# Tuning an antibody against a FeoA family protein

The target was a FeoA family protein from Desulfovibrionaceae: MCSLCSHKPLSDFPSGSTVTIERFCDCAGGQCRCRLCALGLTPGTRVIVDSAGPGGCRIRVRGADLVIGQGMAEKVLASPVQN

The starting binder was an antibody Fv: VH: QVQLVQSGAEVQKPGASVKVSCKASGYNVNNLVFNWVRQATGQGLEWMGWMNYLEGETGYAQKFQGRVTLTRNTSISTAYMELTSLRSEDTAVYYCATYNLFSKVAGAGFDYWGQGTLVTVSS VL: DIQLTQSPSSLSASVGDSVTITCRASQGISNYLAWYQQRPGKVPEVLIYAASNRASGVPSRFSGSGSGTDFTLTISSLQPEDVATYYCQKNVGSSATFGQGTRLEIK

Folding the sequences together gives this model.
Amino acid sequence: MCSLCSHKPLSDFPSGSTVTIERFCDCAGGQCRCRLCALGLTPGTRVIVDSAGPGGCRIRVRGADLVIGQGMAEKVLASPVQN
Amino acid sequence: QVQLVQSGAEVQKPGASVKVSCKASGYNVNNLVFNWVRQATGQGLEWMGWMNYLEGETGYAQKFQGRVTLTRNTSISTAYMELTSLRSEDTAVYYCATYNLFSKVAGAGFDYWGQGTLVTVSS
Amino acid sequence: DIQLTQSPSSLSASVGDSVTITCRASQGISNYLAWYQQRPGKVPEVLIYAASNRASGVPSRFSGSGSGTDFTLTISSLQPEDVATYYCQKNVGSSATFGQGTRLEIK
Repeated sequence: MCSLCSHKPLSDFPSGSTVTIERFCDCAGGQCRCRLCALGLTPGTRVIVDSAGPGGCRIRVRGADLVIGQGMAEKVLASPVQN
Repeated sequence: QVQLVQSGAEVQKPGASVKVSCKASGYNVNNLVFNWVRQATGQGLEWMGWMNYLEGETGYAQKFQGRVTLTRNTSISTAYMELTSLRSEDTAVYYCATYNLFSKVAGAGFDYWGQGTLVTVSS
Repeated sequence: DIQLTQSPSSLSASVGDSVTITCRASQGISNYLAWYQQRPGKVPEVLIYAASNRASGVPSRFSGSGSGTDFTLTISSLQPEDVATYYCQKNVGSSATFGQGTRLEIK
């Protein structure tokens, strides 16, 4: 059993990292979760983190570029892609 | 190419407020994150906060929380910084600076800077 | 909040010298560090993105390195126009904190 799964916000990954979305940190009100689902950012989804600067996080998912806001980006927890 | 033009110098008394504008022209403003940075004479750069222009989402440095408000007017491609309860130590040059959320090469480094606005707070 | 400490606070060097400025973060910031040059009387300009990538038009004598908490800016073959104050900046997460700056003068 893995006792130290280090799921961290997208901003904790270096620019250029490939990560797998693992879970969402408490999305109060449900609206955040609905927007993430509509964007295709569900657990198991592989994304490339292009940048994670203040005011927005740019990612690449399924070959398309996507920007999500700071508040939403902080709630998306991911892990590095395993080889 | 983005150009940022700020409003002119201001002189204010302690306890007053100031609102500095930053008008963007050229490239699509909706892709920009506006940042505000100040610099007192002979001092370093002090980051104040960011505003995602398209969504209007903001974040503030802890030191300025409660005194600074960042807003925008989308019809005229203009961002604003308002600082309230002014003190003499708020005398500084105030810069707007931006980065583009869709730039593949720039990361979050501030590519474009306004010319700066001197705000003087004196009795 | 994450603090950035630059060393040295100031330095004086001769044309042709190689100088190194360091920036230390109080917590790990991966490669999310930028370097800026501010010449006297001018607005700041970005030199380096993502710890090591030169911005467009920046001479190759400027180079950056580091990751995590320890970062360096190196200016090889110093030129007279390099007189400036240099700042590091952490630009990840919800804030964009600057270091206190390093003033470079030419002897």

The antibody sat across two target loops, one around Pro14 and Ser15, the other at Pro54 and Gly55, and reached nearby Arg58, Asp65, Val67 and Gln70. Antibody residues are labelled heavy or light and numbered sequentially along each chain. Nothing here was measured; every structure and effect was predicted. Each mutant was built on and compared with the best design so far, called the reference.

Mutant 1. The light N91K and S95R substitutions reduced predicted affinity. Both original CDR-L3 residues only grazed the region around target Pro54. The mutant could not be placed reliably, but two long, positive side chains may have been hard to fit beside this uncharged turn.

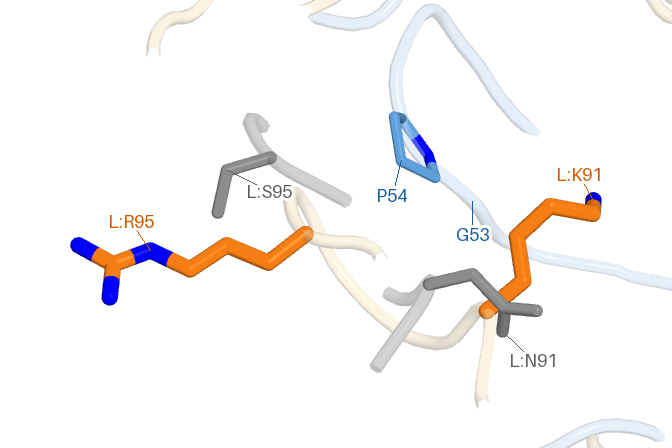
Light N91K and S95R near target Gly53 and Pro54, with old side chains gray, new ones orange and target residues blue. Only one of the repeated predictions is pictured each time, with dashes for its possible hydrogen bonds; only those that persist from model to model count as bonds in the text.

Mutant 2. In predicted binding, the heavy A108L and light N31S variant underperformed the reference. Heavy Ala108 had brushed target Gly53 and Pro54, while light Asn31 hydrogen-bonded to the backbone of target Ser15. No dependable structure emerged; leucine may have been too bulky, or serine too short.

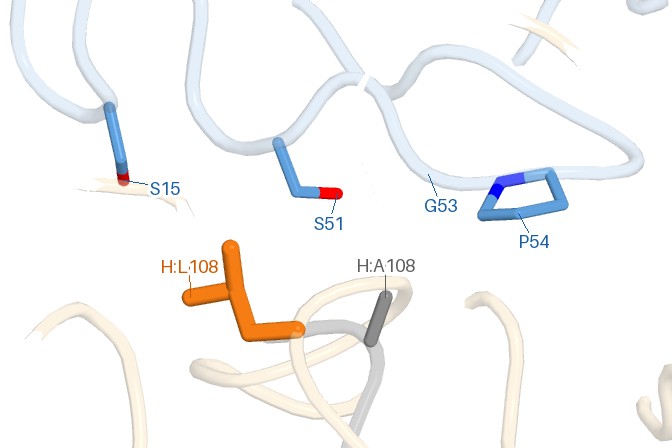
Heavy A108L laid onto the earlier pose, with target Ser15, Ser51, Gly53 and Pro54.

Mutant 3. With heavy S103G and light N91S and G93A, the modelled complex seemed more loosely bound. Heavy Ser103 had made a backbone hydrogen bond to target Arg58, and light Gly93 had done likewise with target Ala52 and Gln70. The new arrangement was too uncertain to explain the loss.

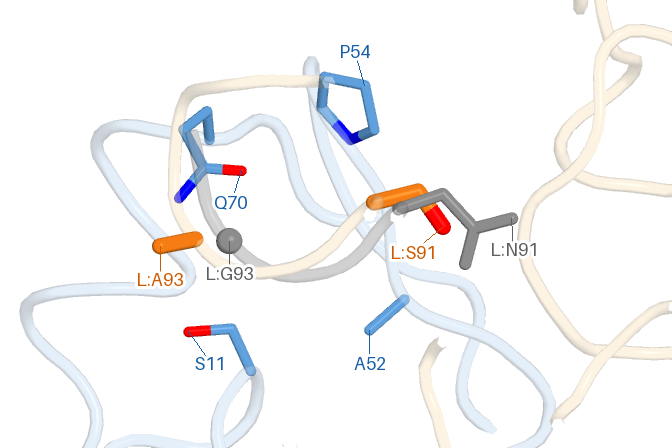
Light G93A and N91S among target Ser11, Ala52, Pro54 and Gln70.

Mutant 4. The heavy G107N and light S30L changes decreased the antibody's computed affinity. Heavy Gly107 had skimmed target Ser51, and light Ser30 had rested on target Pro14. Both replacements added bulk, but where it went was unresolved.

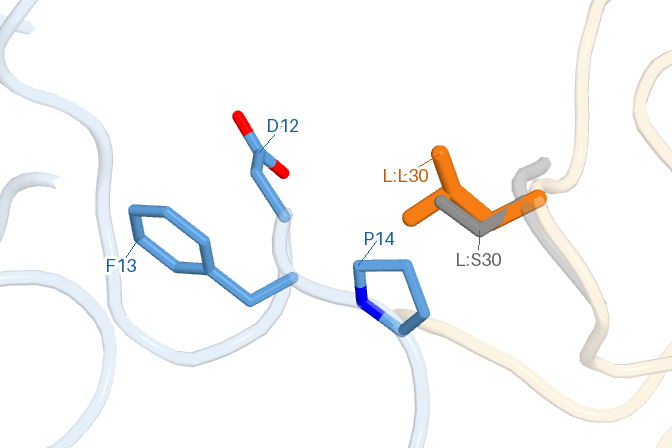
Light S30L beside target Asp12, Phe13 and Pro14.

Mutant 5. According to the prediction, the heavy S103Y and K104W variant bound worse than the reference. Heavy Lys104 had formed a salt bridge with target Asp65, despite lying near the like charges of target Arg58 and Arg60. The new geometry was unclear, but tryptophan cannot supply that bridge, a plausible cost.

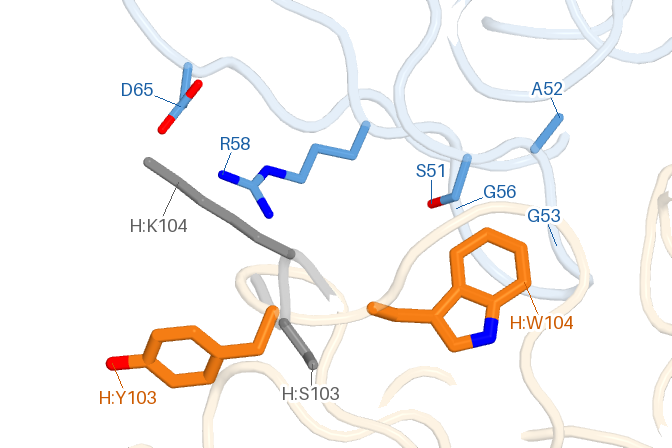
Heavy K104W and S103Y laid onto the earlier pose, near target Gly56, Arg58 and Asp65.

Mutant 6. Taken together, heavy K104H and light N31Y and V92Y appeared to disfavor binding in the model. They replaced the partners of target Asp65, Ser15 and Ser11, respectively, and left no trustworthy placement. Histidine, being mostly neutral, probably served the salt bridge poorly, though either tyrosine could also have hurt.

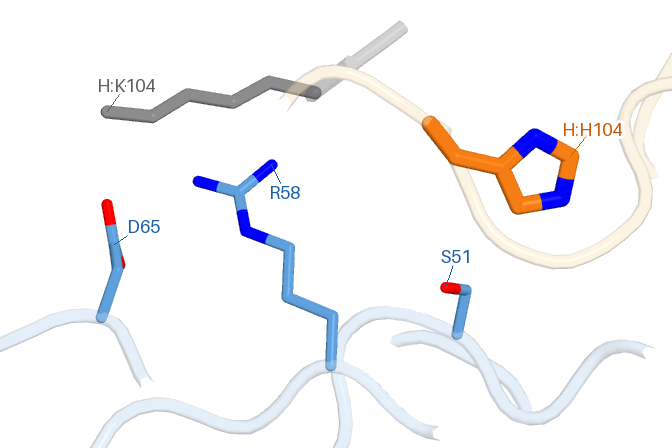
Heavy K104H laid onto the earlier pose, with target Ser51, Arg58 and Asp65.

Mutant 7. The light S30K and A96Y substitutions lowered expected affinity. Each removed a small residue beside a target proline: light Ser30 lay against Pro14, and light Ala96 just reached Pro54. Crowding was a possible cause, with no firm structure to confirm it.

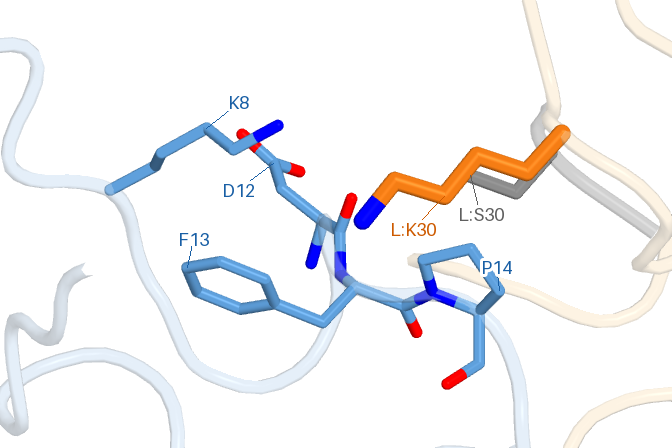
Light S30K laid onto the earlier pose, with target Lys8, Asp12, Phe13 and Pro14.

Mutant 8. The light Y32V and S95M variant fell short of the reference in predicted binding. Light Tyr32 had hydrogen-bonded to the backbone of target Phe13 and Ser15 while lying against both that loop and target Ser51 and Ala52. Valine's position was uncertain, but its short, nonpolar side chain could make neither bond.

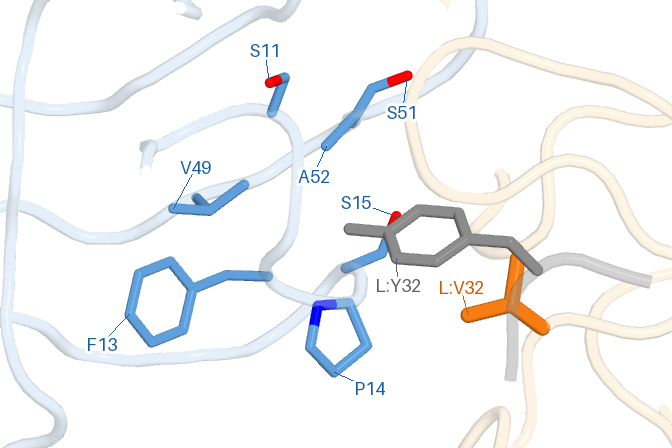
Light Y32V among target Phe13, Pro14, Ser15, Ser51 and Ala52.

Mutant 9. With light Y32I and N91R, the predicted complex seemed more loosely held. It had no clear binding geometry. As in earlier mutants, an aliphatic residue replaced the hydrogen-bonding tyrosine and a positive one replaced the asparagine near target Pro54; either could have been responsible. The starting design remained the reference.

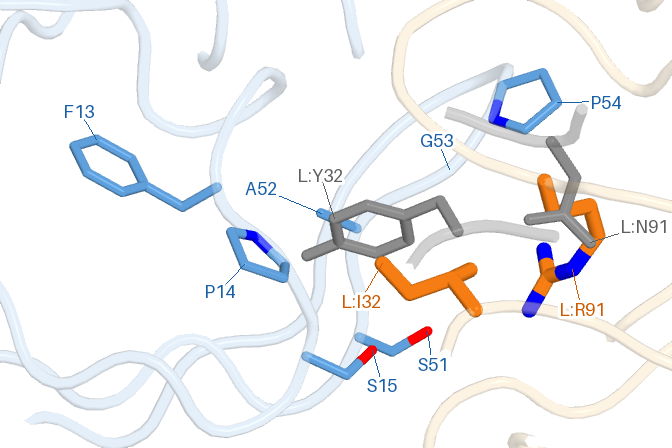
Light Y32I and N91R with target Phe13 to Ser15 and Ser51 to Pro54.

Mutant 10. The light S30H and V92H changes increased the antibody's predicted affinity. Where serine had only leaned on target Pro14, light His30 covered target Asp12, Phe13 and Pro14 and hydrogen-bonded to the aspartate's side chain and backbone. Light His92 exchanged valine's packing against target Ser11 for a bond to its backbone, and also met target Ala52. A flat ring that can hydrogen-bond may have suited this loop better than leucine or lysine at light position 30. Both changes entered the reference.

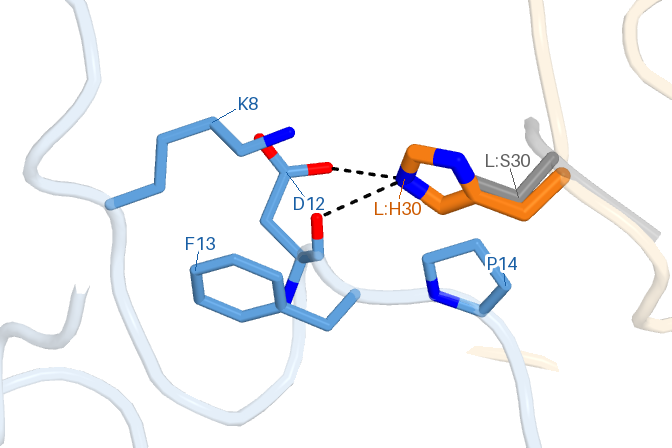
Light S30H beside target Lys8, Asp12, Phe13 and Pro14.

Mutant 11. The heavy S103G and light H92T variant was predicted to bind worse than the new reference. Heavy Gly103 kept the backbone bond to target Arg58. Light Thr92 bonded to the backbone of target Ala52, but the histidine's contacts vanished, as did light Gly93's bond to that alanine. This made the light change the likelier cause.

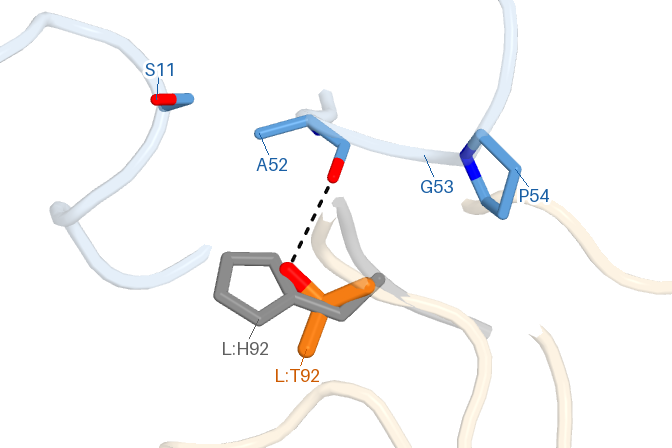
Light H92T near target Ser11, Ala52, Gly53 and Pro54.

Mutant 12. As a pair, heavy G107T and light S94N appeared neutral for computed binding. Heavy Gly107 had by now formed backbone bonds to target Ser15 and Asp50, which threonine traded for packing against Ser15. Light position 94 stayed at the fringe of the interface. Neither change was kept.

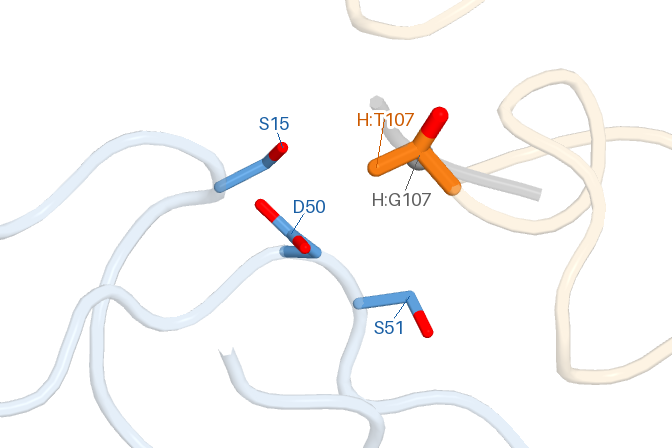
Heavy G107T beside target Ser15, Asp50 and Ser51.

Mutant 13. With light H30G, H92T and G93A, the modelled complex seemed less tightly bound. Removing the histidines erased their hydrogen bonds to target Ser11 and Asp12 and most of their packing. Light Ala93 moved its backbone bonding to target Gly55, and heavy Tyr99 gained contacts around target Pro54, apparently too little to compensate.

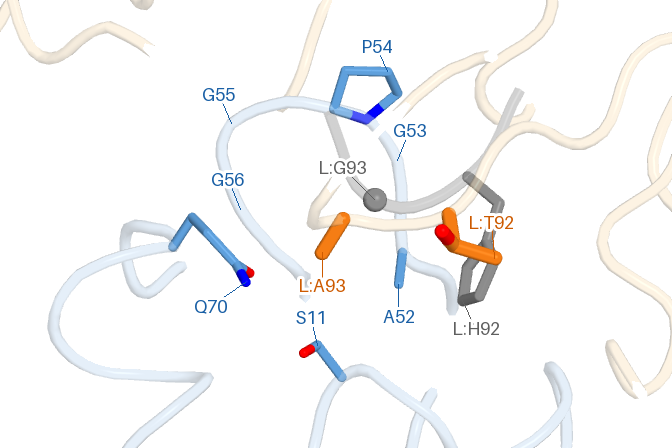
Light G93A and H92T among target Ser11, Ala52 to Gly56, and Gln70.

Mutant 14. The heavy A106I and light Y32H and G93V substitutions enhanced predicted affinity. Heavy Ile106 pressed against target Ser15 and Asp50, which alanine had scarcely reached. Light Val93 nestled against target Ser11, Gly56 and Gln70, with backbone bonds to target Ala52 and Gly55. Light His32 retained only tyrosine's bond to the target Phe13 backbone, and light His92 lost its contacts. The added packing plausibly outweighed these losses, and all three changes were carried forward.

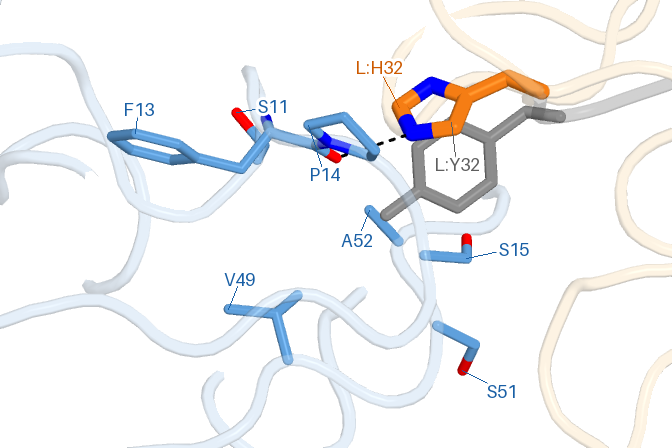
Light Y32H among target Phe13, Pro14, Ser15, Ser51 and Ala52.

Mutant 15. In predicted binding, the heavy A108L and light N31L variant trailed the reference by a wide margin. Light Asn31 had lain against target Pro14 and Ser15 and bonded to the latter's backbone, which a leucine side chain cannot do. No reliable structure resulted. Mutant 2 had altered the same two positions, so losing asparagine could not be separated from possible crowding at heavy position 108.

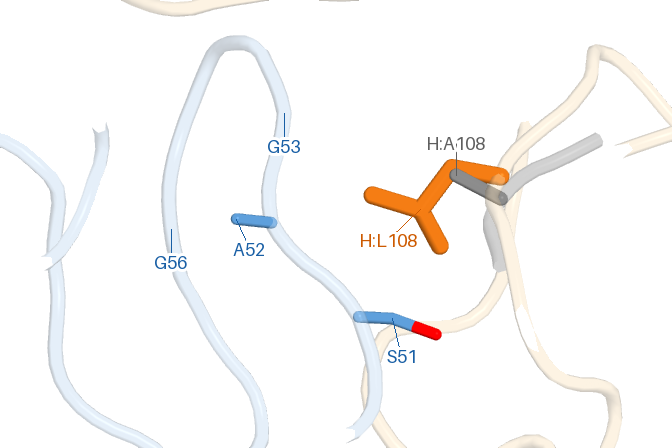
Heavy A108L near target Ser51, Ala52, Gly53 and Gly56.

Mutant 16. With heavy V33T and I106V, the computed complex seemed more tightly bound. Heavy Thr33, similar to valine in shape but bearing a hydroxyl, replaced packing against target Pro54 with a bond to its backbone. Heavy Val106 kept target Ser15 but released Asp50. Elsewhere, heavy Tyr99 bonded to the target Gly56 backbone, heavy Phe110 met target Pro54, and light Val93 reached target Glu74. A closer fit around the turn may explain the gain, and both changes were kept.

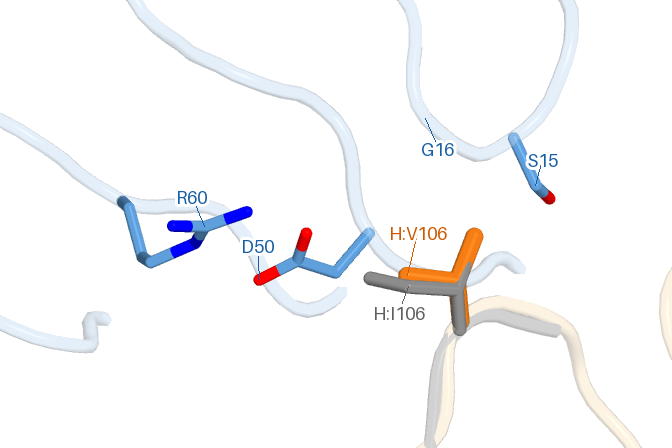
Heavy I106V with target Ser15, Gly16, Asp50 and Arg60.

Mutant 17. The heavy N52Q, F102G and V106I changes left predicted affinity about the same. Heavy Gln52 made no lasting contact, where asparagine had made little. Heavy Gly102 gave up packing against target Val67, while heavy Ile106 regained target Asp50, so the effects may have cancelled. The reference stood.

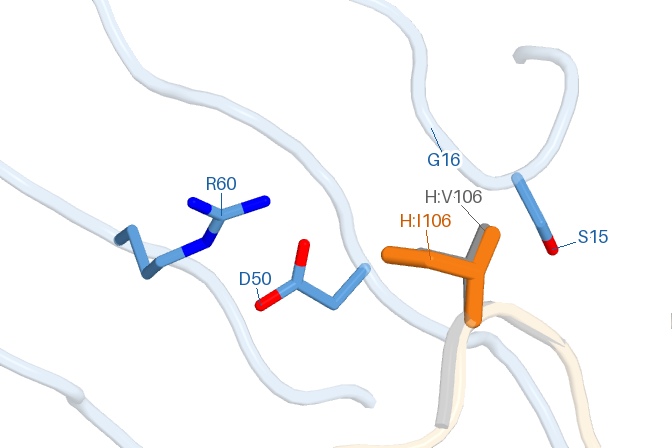
Heavy V106I with target Ser15, Gly16, Asp50 and Arg60.

The best design was mutant 16, which differed from the start by heavy V33T and A106V and light S30H, Y32H, V92H and G93V. It was predicted to bind far better than the starting antibody, with moderate confidence in its interface.

Its sequence was: VH: QVQLVQSGAEVQKPGASVKVSCKASGYNVNNLTFNWVRQATGQGLEWMGWMNYLEGETGYAQKFQGRVTLTRNTSISTAYMELTSLRSEDTAVYYCATYNLFSKVVGAGFDYWGQGTLVTVSS VL: DIQLTQSPSSLSASVGDSVTITCRASQGIHNHLAWYQQRPGKVPEVLIYAASNRASGVPSRFSGSGSGTDFTLTISSLQPEDVATYYCQKNHVSSATFGQGTRLEIK

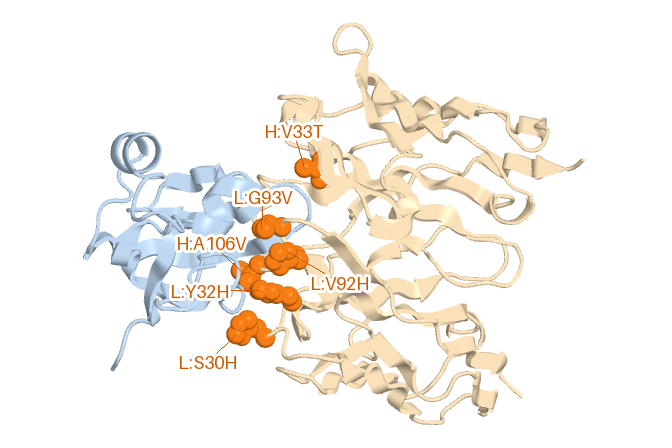
The final complex, with the target pale blue, the binder pale orange and side chains that differ from the start as orange spheres.

Because changes always came in groups, preferences at single positions remain inferences. Along target Asp12 to Ser15, the predictions favored side chains that both pack and hydrogen-bond: light His30, Asn31 and His32. Around the target Pro54 turn, they favored aromatic heavy Trp50, Tyr99 and Phe110, a small hydroxyl at heavy Thr33, and compact, hydrophobic light Val93. CDR-H3 completed the interface with backbone bonds to target Arg58 and Asp50, heavy Leu101 against target Val67, positive heavy Lys104 opposite target Asp65, and valine or isoleucine at heavy position 106.

The predictions disfavored combinations that put aliphatic residues at light positions 30 to 32, threonine at light 92, or long side chains at light 91, light 95 or heavy 108, along with those that removed the lysine facing target Asp65.